# Designing an antibody Fv against a halobacterial YcfA family protein

The target is a YcfA family protein from Halobacteria, possibly a single domain of it.

Target sequence: MGRRRYSGEDVRKVLVNHGPFYVDRIRGDHYILRWEPPADHDSSSRTVPVPDHDDLSTGTLRAIGEQAGMKDFQAFLDWLDRNS

Starting Fv: VH: EVQLVESGAEVKKPGASVKVSCKASGYTFTKYPMHWVRQAPGQRLEWMGWILADNGKTKYSQKFQDRVTITRDTSASTAYMELSSLRSEDTAIYYCARPVRENIFDFDYGRFGNARYWGQGTLVTVSS VL: QSALTQPASVSGSPGQSITISCTGTSSDIGGGGYVSWFQQHPGKAPKLMLYDVSKRPSGVSSRFSGSKSGNTASLTISGLQAEDEADYYCSSGTKSGKLVFGGGTKLTVL

The site combines loops (Gly19 to Phe21, Pro37 to Asp42, Gly69 to Lys71) with strand residues Trp35 and Arg46 and helical residues including His18, Trp79, Arg82 and Asn83.

Every structure and binding outcome here comes from computation, with no experiment behind it. Numbering is sequential along each chain. Each round modifies the template, meaning the best design so far. This is initially the starting Fv, which has no reliable docked position.

## Round 1: heavy-chain E102L

With E102L, computed binding goes down. A CDR-H3 carboxylate becomes a hydrophobic branch, but neither version docks reliably, so no contact explains the drop.

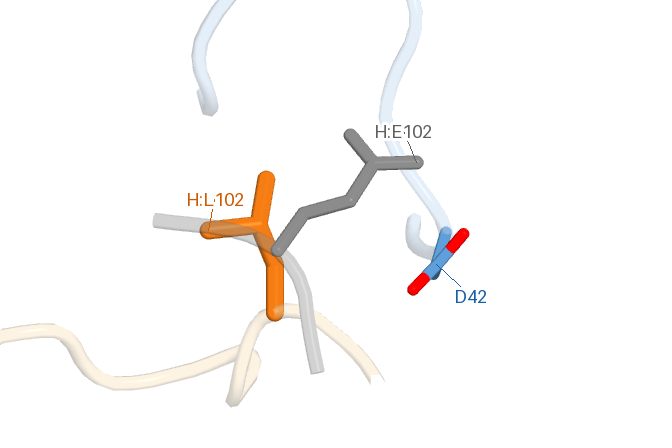
Heavy-chain E102L near target Asp42, with the old binder overlaid on the new pose, the old side chain gray, the new one orange and target residues blue. These views use one predicted model apiece and draw its polar contacts as dashes; a bond that most other predictions lack is treated as absent in the text.

## Round 2: heavy-chain R101L + N103P + I104Y

R101L + N103P + I104Y is predicted to impair binding. CDR-H3 loses a positive charge and gains a rigid proline and an aromatic ring, yet its placement remains uncertain.

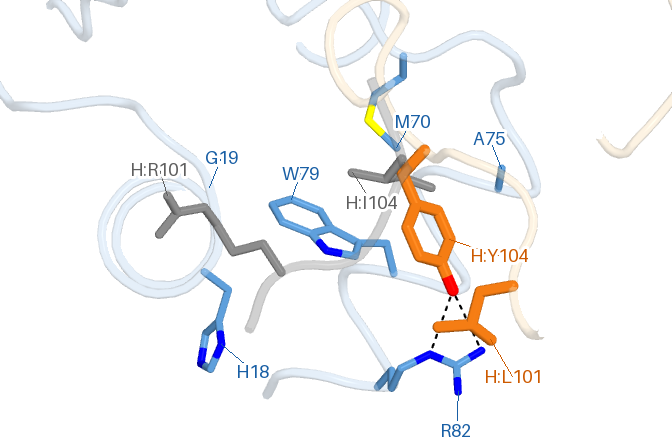
Heavy-chain I104Y and R101L with target His18, Met70, Trp79 and Arg82.

## Round 3: heavy-chain D108L + light-chain G33M + K95V

The D108L + G33M + K95V variant is expected to be a weaker binder. Adding hydrophobic side chains to CDR-H3, CDR-L1 and CDR-L3 yields no dependable interface.

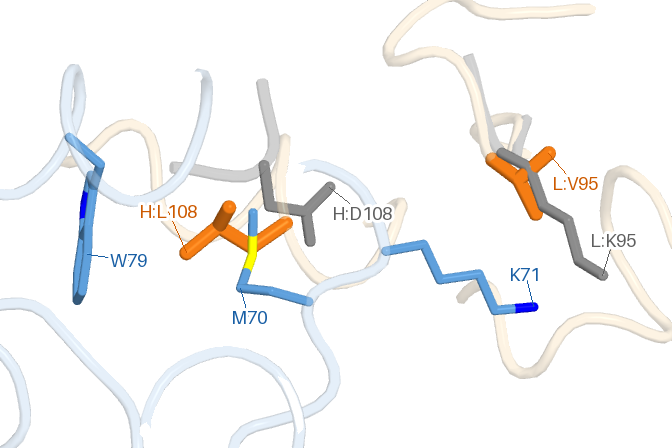
Heavy-chain D108L and light-chain K95V, overlaid near target Met70, Lys71 and Trp79.

## Round 4: heavy-chain K31D + E102W + D106S

K31D + E102W + D106S is predicted to be harmful. It reverses a CDR-H1 charge and removes two CDR-H3 acids. With the complex unresolved, the cause is unclear.

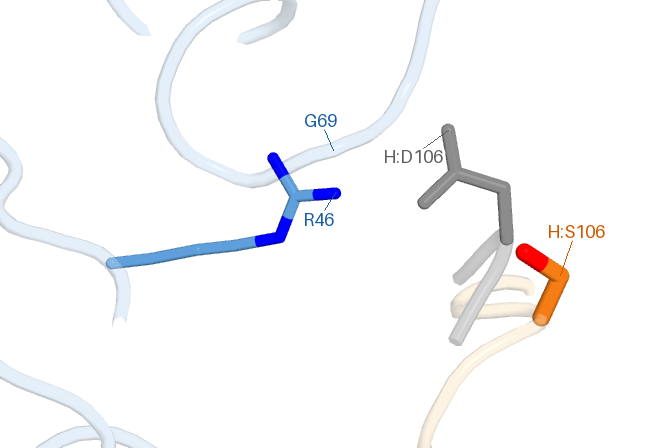
Heavy-chain D106S with target Arg46 and Gly69.

## Round 5: heavy-chain E102D + N103Y + R111V

Under E102D + N103Y + R111V, computed binding falls. A shorter acid, a new ring and one less arginine still leave CDR-H3 without trustworthy contacts.

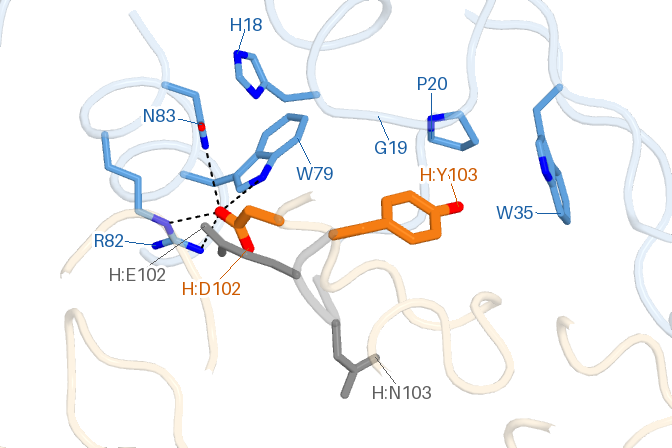
Heavy-chain E102D and N103Y with target His18, Trp35, Trp79, Arg82 and Asn83.

## Round 6: heavy-chain I104N + F105W + light-chain S96M

I104N + F105W + S96M gives a weaker predicted binder. One CDR-H3 hydrophobe turns polar, its neighbor grows, and CDR-L3 gains a methionine. The docking stays too uncertain to interpret.

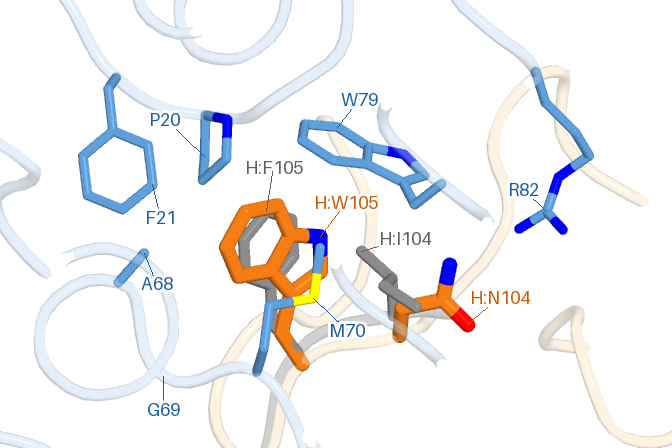
Heavy-chain F105W and I104N with target Pro20, Phe21, Met70 and Trp79.

## Round 7: heavy-chain R101V + F107Y + D108S

R101V + F107Y + D108S lowers computed binding. CDR-H3 sheds two charges and its Phe107 ring gains a hydroxyl, with no settled arrangement to explain the result.

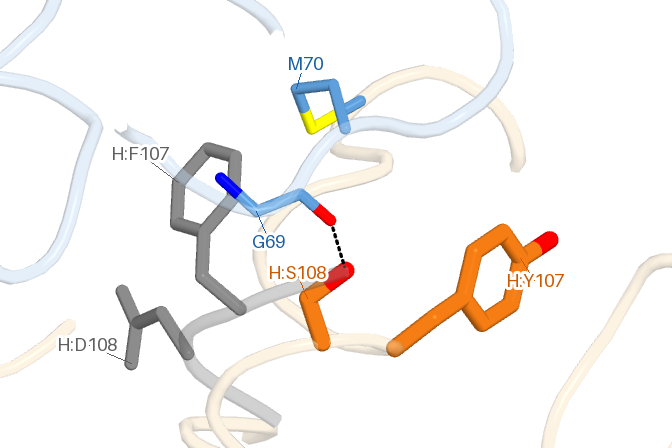
Heavy-chain F107Y and D108S, overlaid near target Gly69 and Met70.

## Round 8: heavy-chain D54Y + I104L + Y109F

Together, D54Y + I104L + Y109F are predicted to impair binding. A new CDR-H2 aromatic and two conservative CDR-H3 changes leave the Fv unplaced. The starting design remains the template.

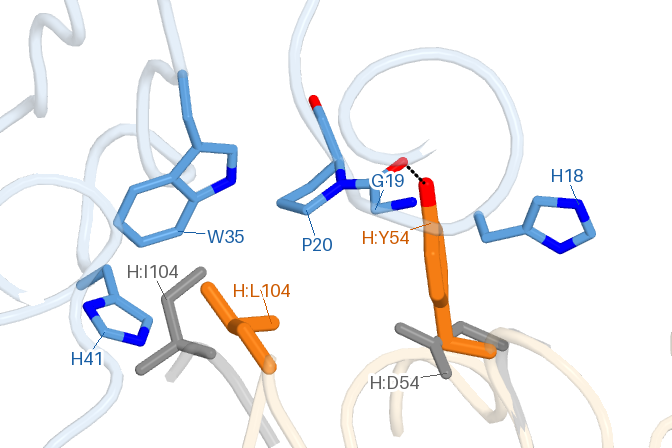
Heavy-chain I104L and D54Y, overlaid near target His18, Pro20, Trp35 and His41.

## Round 9: heavy-chain R101F + N103D + D106E

With R101F + N103D + D106E, computed binding goes up, and this becomes the template. The Fv now docks in a defined way through CDR-H3. Phe101 rests against target His18, and Asp103 forms a salt bridge with target Lys71. Glu106 lies against that same lysine and makes a main-chain hydrogen bond with target Gly69.

A more acidic loop plausibly suits a patch bearing Lys71 and Arg46, although no single change can take the credit.

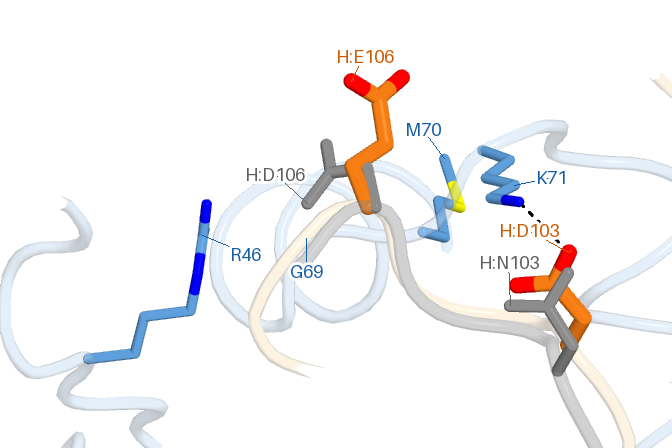
Heavy-chain D106E and N103D with target Arg46, Gly69, Met70 and Lys71.

## Round 10: heavy-chain D103L + E106D + light-chain Y34F

D103L + E106D + Y34F is predicted to be harmless but no improvement, so the template stays. Leu103 trades the salt bridge to target Lys71 for nonpolar contact with it. Asp106 keeps the Gly69 and Lys71 contacts and pairs with target Arg46. Light-chain position 34 loses its faint contact with target Pro20 and Trp35.

Elsewhere, heavy-chain Lys57 pairs with target Asp42 and Ile104 reaches target Phe76, while Phe101 leaves target His18. Gains may offset losses, and in this setting a charge at 103 appears dispensable.

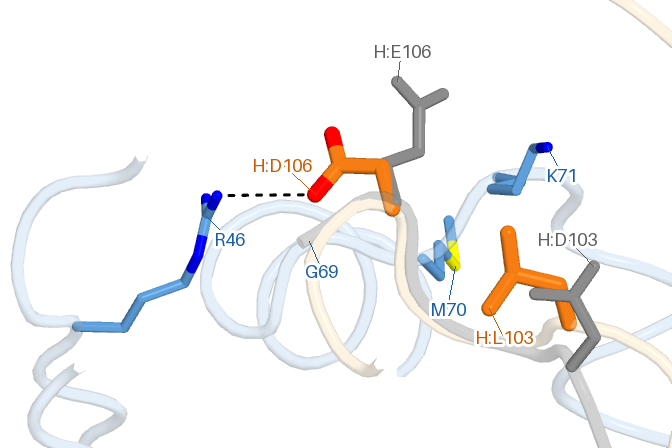
Heavy-chain E106D and D103L with target Arg46, Gly69, Met70 and Lys71.

## Round 11: heavy-chain D103S + F107L + R111L

D103S + F107L + R111L is predicted to be harmful and is dropped. The defined docking disappears. In the template, Asp103 pairs with target Lys71, Arg111 touches target Pro20, and Phe107 nestles among target Pro20, Trp35, Arg46 and Gly69. Leucine may cover that patch less well than a flat ring, but all three changes could contribute.

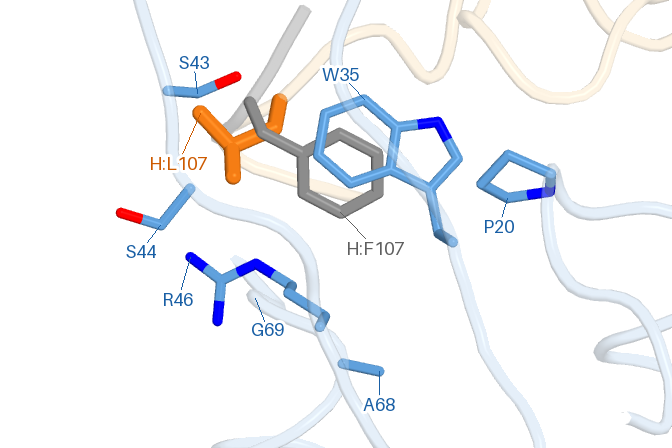
Heavy-chain F107L with target Pro20, Trp35, Arg46 and Gly69.

## Round 12: heavy-chain F101L + F107L + D108E + light-chain Y34F

F101L + F107L + D108E + Y34F is expected to give a much weaker binder, and the template stands. Docking again becomes unreliable. Heavy-chain Asp108 and light-chain Tyr34 only graze the target in the template, so losing the rings against target His18 and the Pro20/Trp35 patch seems the likelier cause. F107L is shared with round 11, though neither round isolates it.

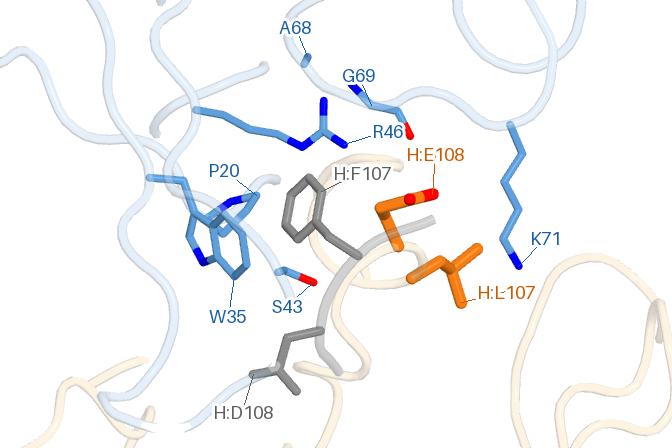
Heavy-chain F107L and D108E, overlaid near target Pro20, Trp35, Arg46 and Gly69.

## Round 13: heavy-chain K31T + Y109F + light-chain G31S + G97T

K31T + Y109F + G31S + G97T is predicted to improve binding, and all four are carried forward. In CDR-H1, Thr31 removes a positive charge near target Arg82, probably easing repulsion. Whereas Tyr109 only brushes target Lys71, Phe109 settles against target Gly19, Pro20 and Trp35, a nonpolar surface suited to a bare ring. Y109F also appears in round 8, so any benefit depends on context.

Light-chain position 31 loses a glancing contact with target Pro38, and Thr97 just reaches target His41. In CDR-H3, Asp103 adds a backbone hydrogen bond with target Lys71, Ile104 meets target Met70, and Phe105 shifts from target Ala68 and Gly69 toward Gly19.

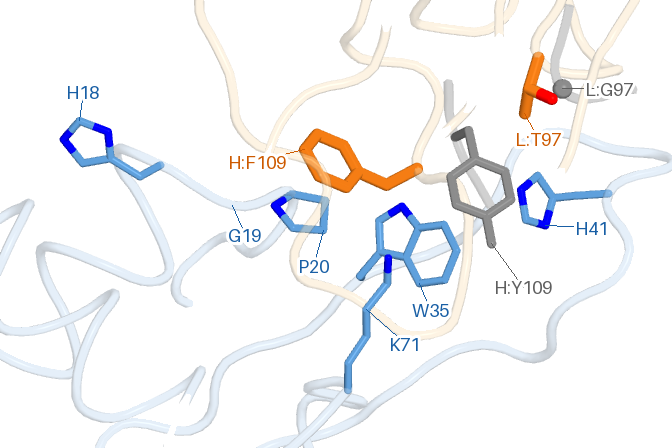
Heavy-chain Y109F and light-chain G97T with target Gly19, Pro20, Trp35, His41 and Lys71.

## Round 14: heavy-chain F105V + F109L + light-chain Y34V

With F105V + F109L + Y34V, computed binding goes down sharply, and the changes are discarded. Three aromatics become smaller aliphatics, and no credible complex remains. The template's Phe105 spans target Gly19, Pro20, Phe21, Met70 and Trp79, with Phe109 covering the adjoining surface. Light-chain Tyr34 has no persistent contact, which points toward lost heavy-chain packing as the cause.

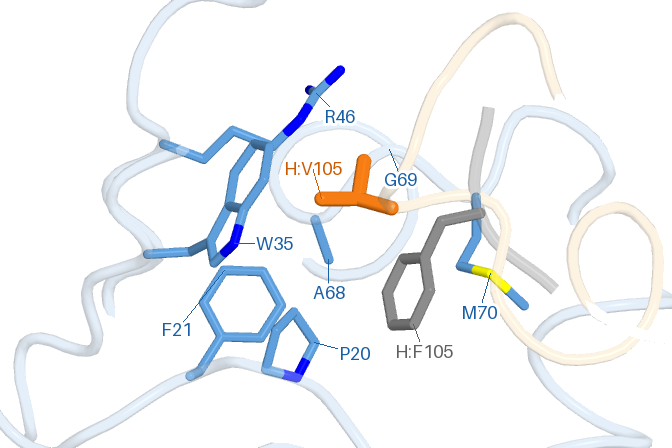
Heavy-chain F105V with target Pro20, Phe21, Trp35 and Met70.

## Round 15: heavy-chain P33A

P33A is predicted to be helpful and joins the template. Neither residue at this CDR-H1 position makes lasting contact with the target, so contacts do not explain the gain. Freeing the backbone from proline might let the neighboring loops sit better.

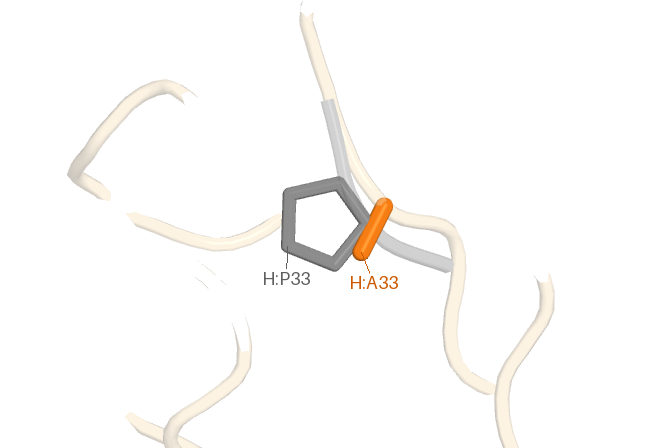
Heavy-chain P33A, with no target residue close enough to be drawn.

## Round 16: heavy-chain D103N + light-chain S31G + T97G

D103N + S31G + T97G is predicted to impair binding severely, so the template is kept. All three restore starting residues. Asn103 loses both the salt bridge and the hydrogen bond with target Lys71, hardly reaching it. Light-chain position 31 loses slight contacts with target Pro38 and Ala39, while position 97 has no stable contact either way.

Heavy-chain Glu102 also lets go of target Asn83, heavy-chain Phe109 of Gly19, and light-chain Tyr34 of Pro38. Given round 10, position 103 may need to hold Lys71 by either charge or packing, and asparagine does neither. The more flexible glycines could also contribute.

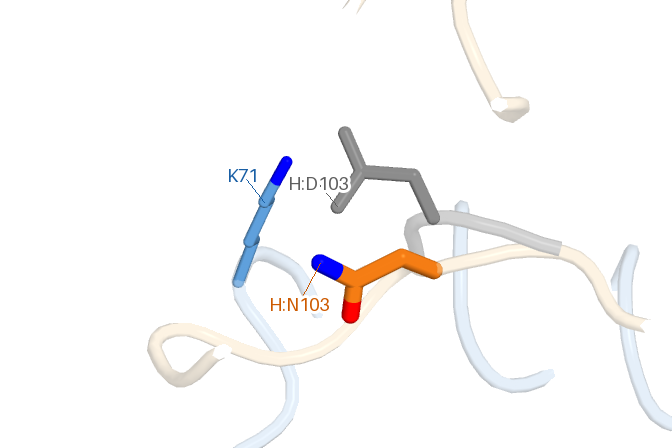
Heavy-chain D103N with target Lys71.

## Round 17: heavy-chain N55D + light-chain S27M + K98Y

N55D + S27M + K98Y is expected to make a stronger binder and becomes the template. In CDR-L1, Met27 reaches target Asp40, which the shorter serine does not. Heavy-chain position 55 and light-chain position 98 have no consistent target contact before or after.

Light-chain Lys95 gains a backbone hydrogen bond with target Asp40 and a salt bridge with Asp42, while heavy-chain Asp54 loses its pairing with target Lys71. A closer fit to the acidic loop may explain the gain, but the three changes are not separated.

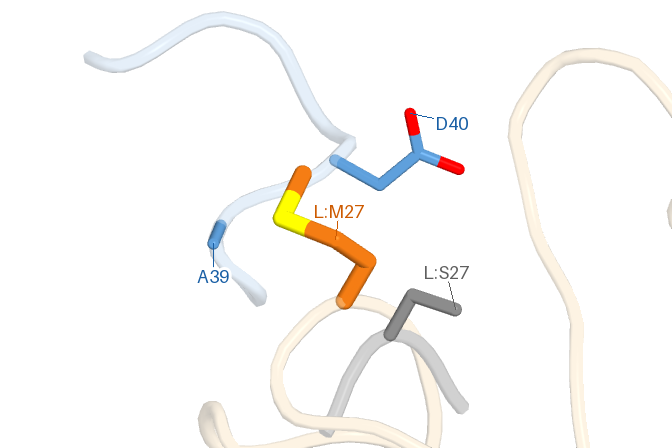
Light-chain S27M with target Ala39 and Asp40.

## The resulting design

The round 17 design is the best overall, with a confidently modelled interface and far better predicted binding than the start. It carries heavy-chain K31T + P33A + N55D + R101F + N103D + D106E + Y109F and light-chain S27M + G31S + G97T + K98Y.

Final Fv: VH: EVQLVESGAEVKKPGASVKVSCKASGYTFTTYAMHWVRQAPGQRLEWMGWILADDGKTKYSQKFQDRVTITRDTSASTAYMELSSLRSEDTAIYYCARPVFEDIFEFDFGRFGNARYWGQGTLVTVSS VL: QSALTQPASVSGSPGQSITISCTGTSMDIGSGGYVSWFQQHPGKAPKLMLYDVSKRPSGVSSRFSGSKSGNTASLTISGLQAEDEADYYCSSGTKSTYLVFGGGTKLTVL

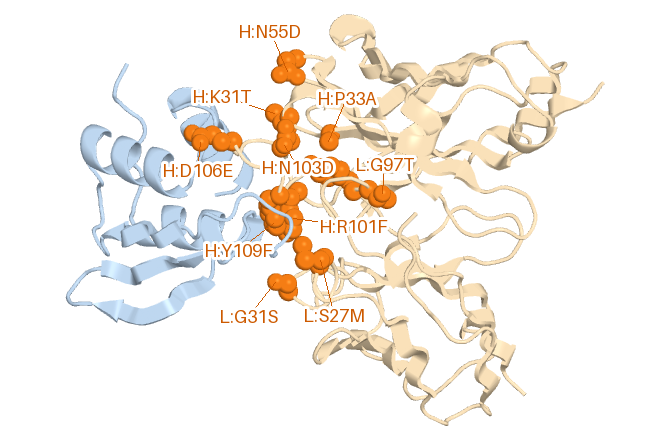
The whole final complex, target pale blue and binder pale orange, with side chains that differ from the start shown as orange spheres.

## What this target wants from a binder

The predictions favor a CDR-H3 with an aromatic core. Heavy-chain Phe105, Phe107 and Phe109 surround target Pro20, reaching Phe21, Trp35, Met70 and Trp79 between them. Ile104 adds packing against Met70 and Trp79, while Phe101 and Phe112 meet target His18 and His41.

Around that core, they favor acids facing the target's basic residues: heavy-chain Glu102 with Arg82, Asp103 with Lys71, and Glu106 with Arg46. Leucine at 103 and aspartate at 106 are tolerated when introduced together. Main-chain hydrogen bonds from positions 104 and 106 to target Lys71 and Gly69 help seat the loop, and Asp108 hydrogen-bonds to target His41.

On the light chain, the favored design sets Lys95 against target Asp40 and Asp42, Met27 against Asp40, and Ser31 against Ala39. Tyr34 touches target Pro38 and hydrogen-bonds to Trp35. Away from the contacts, alanine is preferred to proline at heavy-chain 33.

The predictions argue against shrinking the CDR-H3 rings, placing a small neutral polar residue at heavy-chain 103, or putting a positive charge beside target Arg82, though this evidence comes from combined changes. Heavy-chain Arg111 still lies near target Lys71, a possible repulsion, but both combinations that replace it lower computed binding.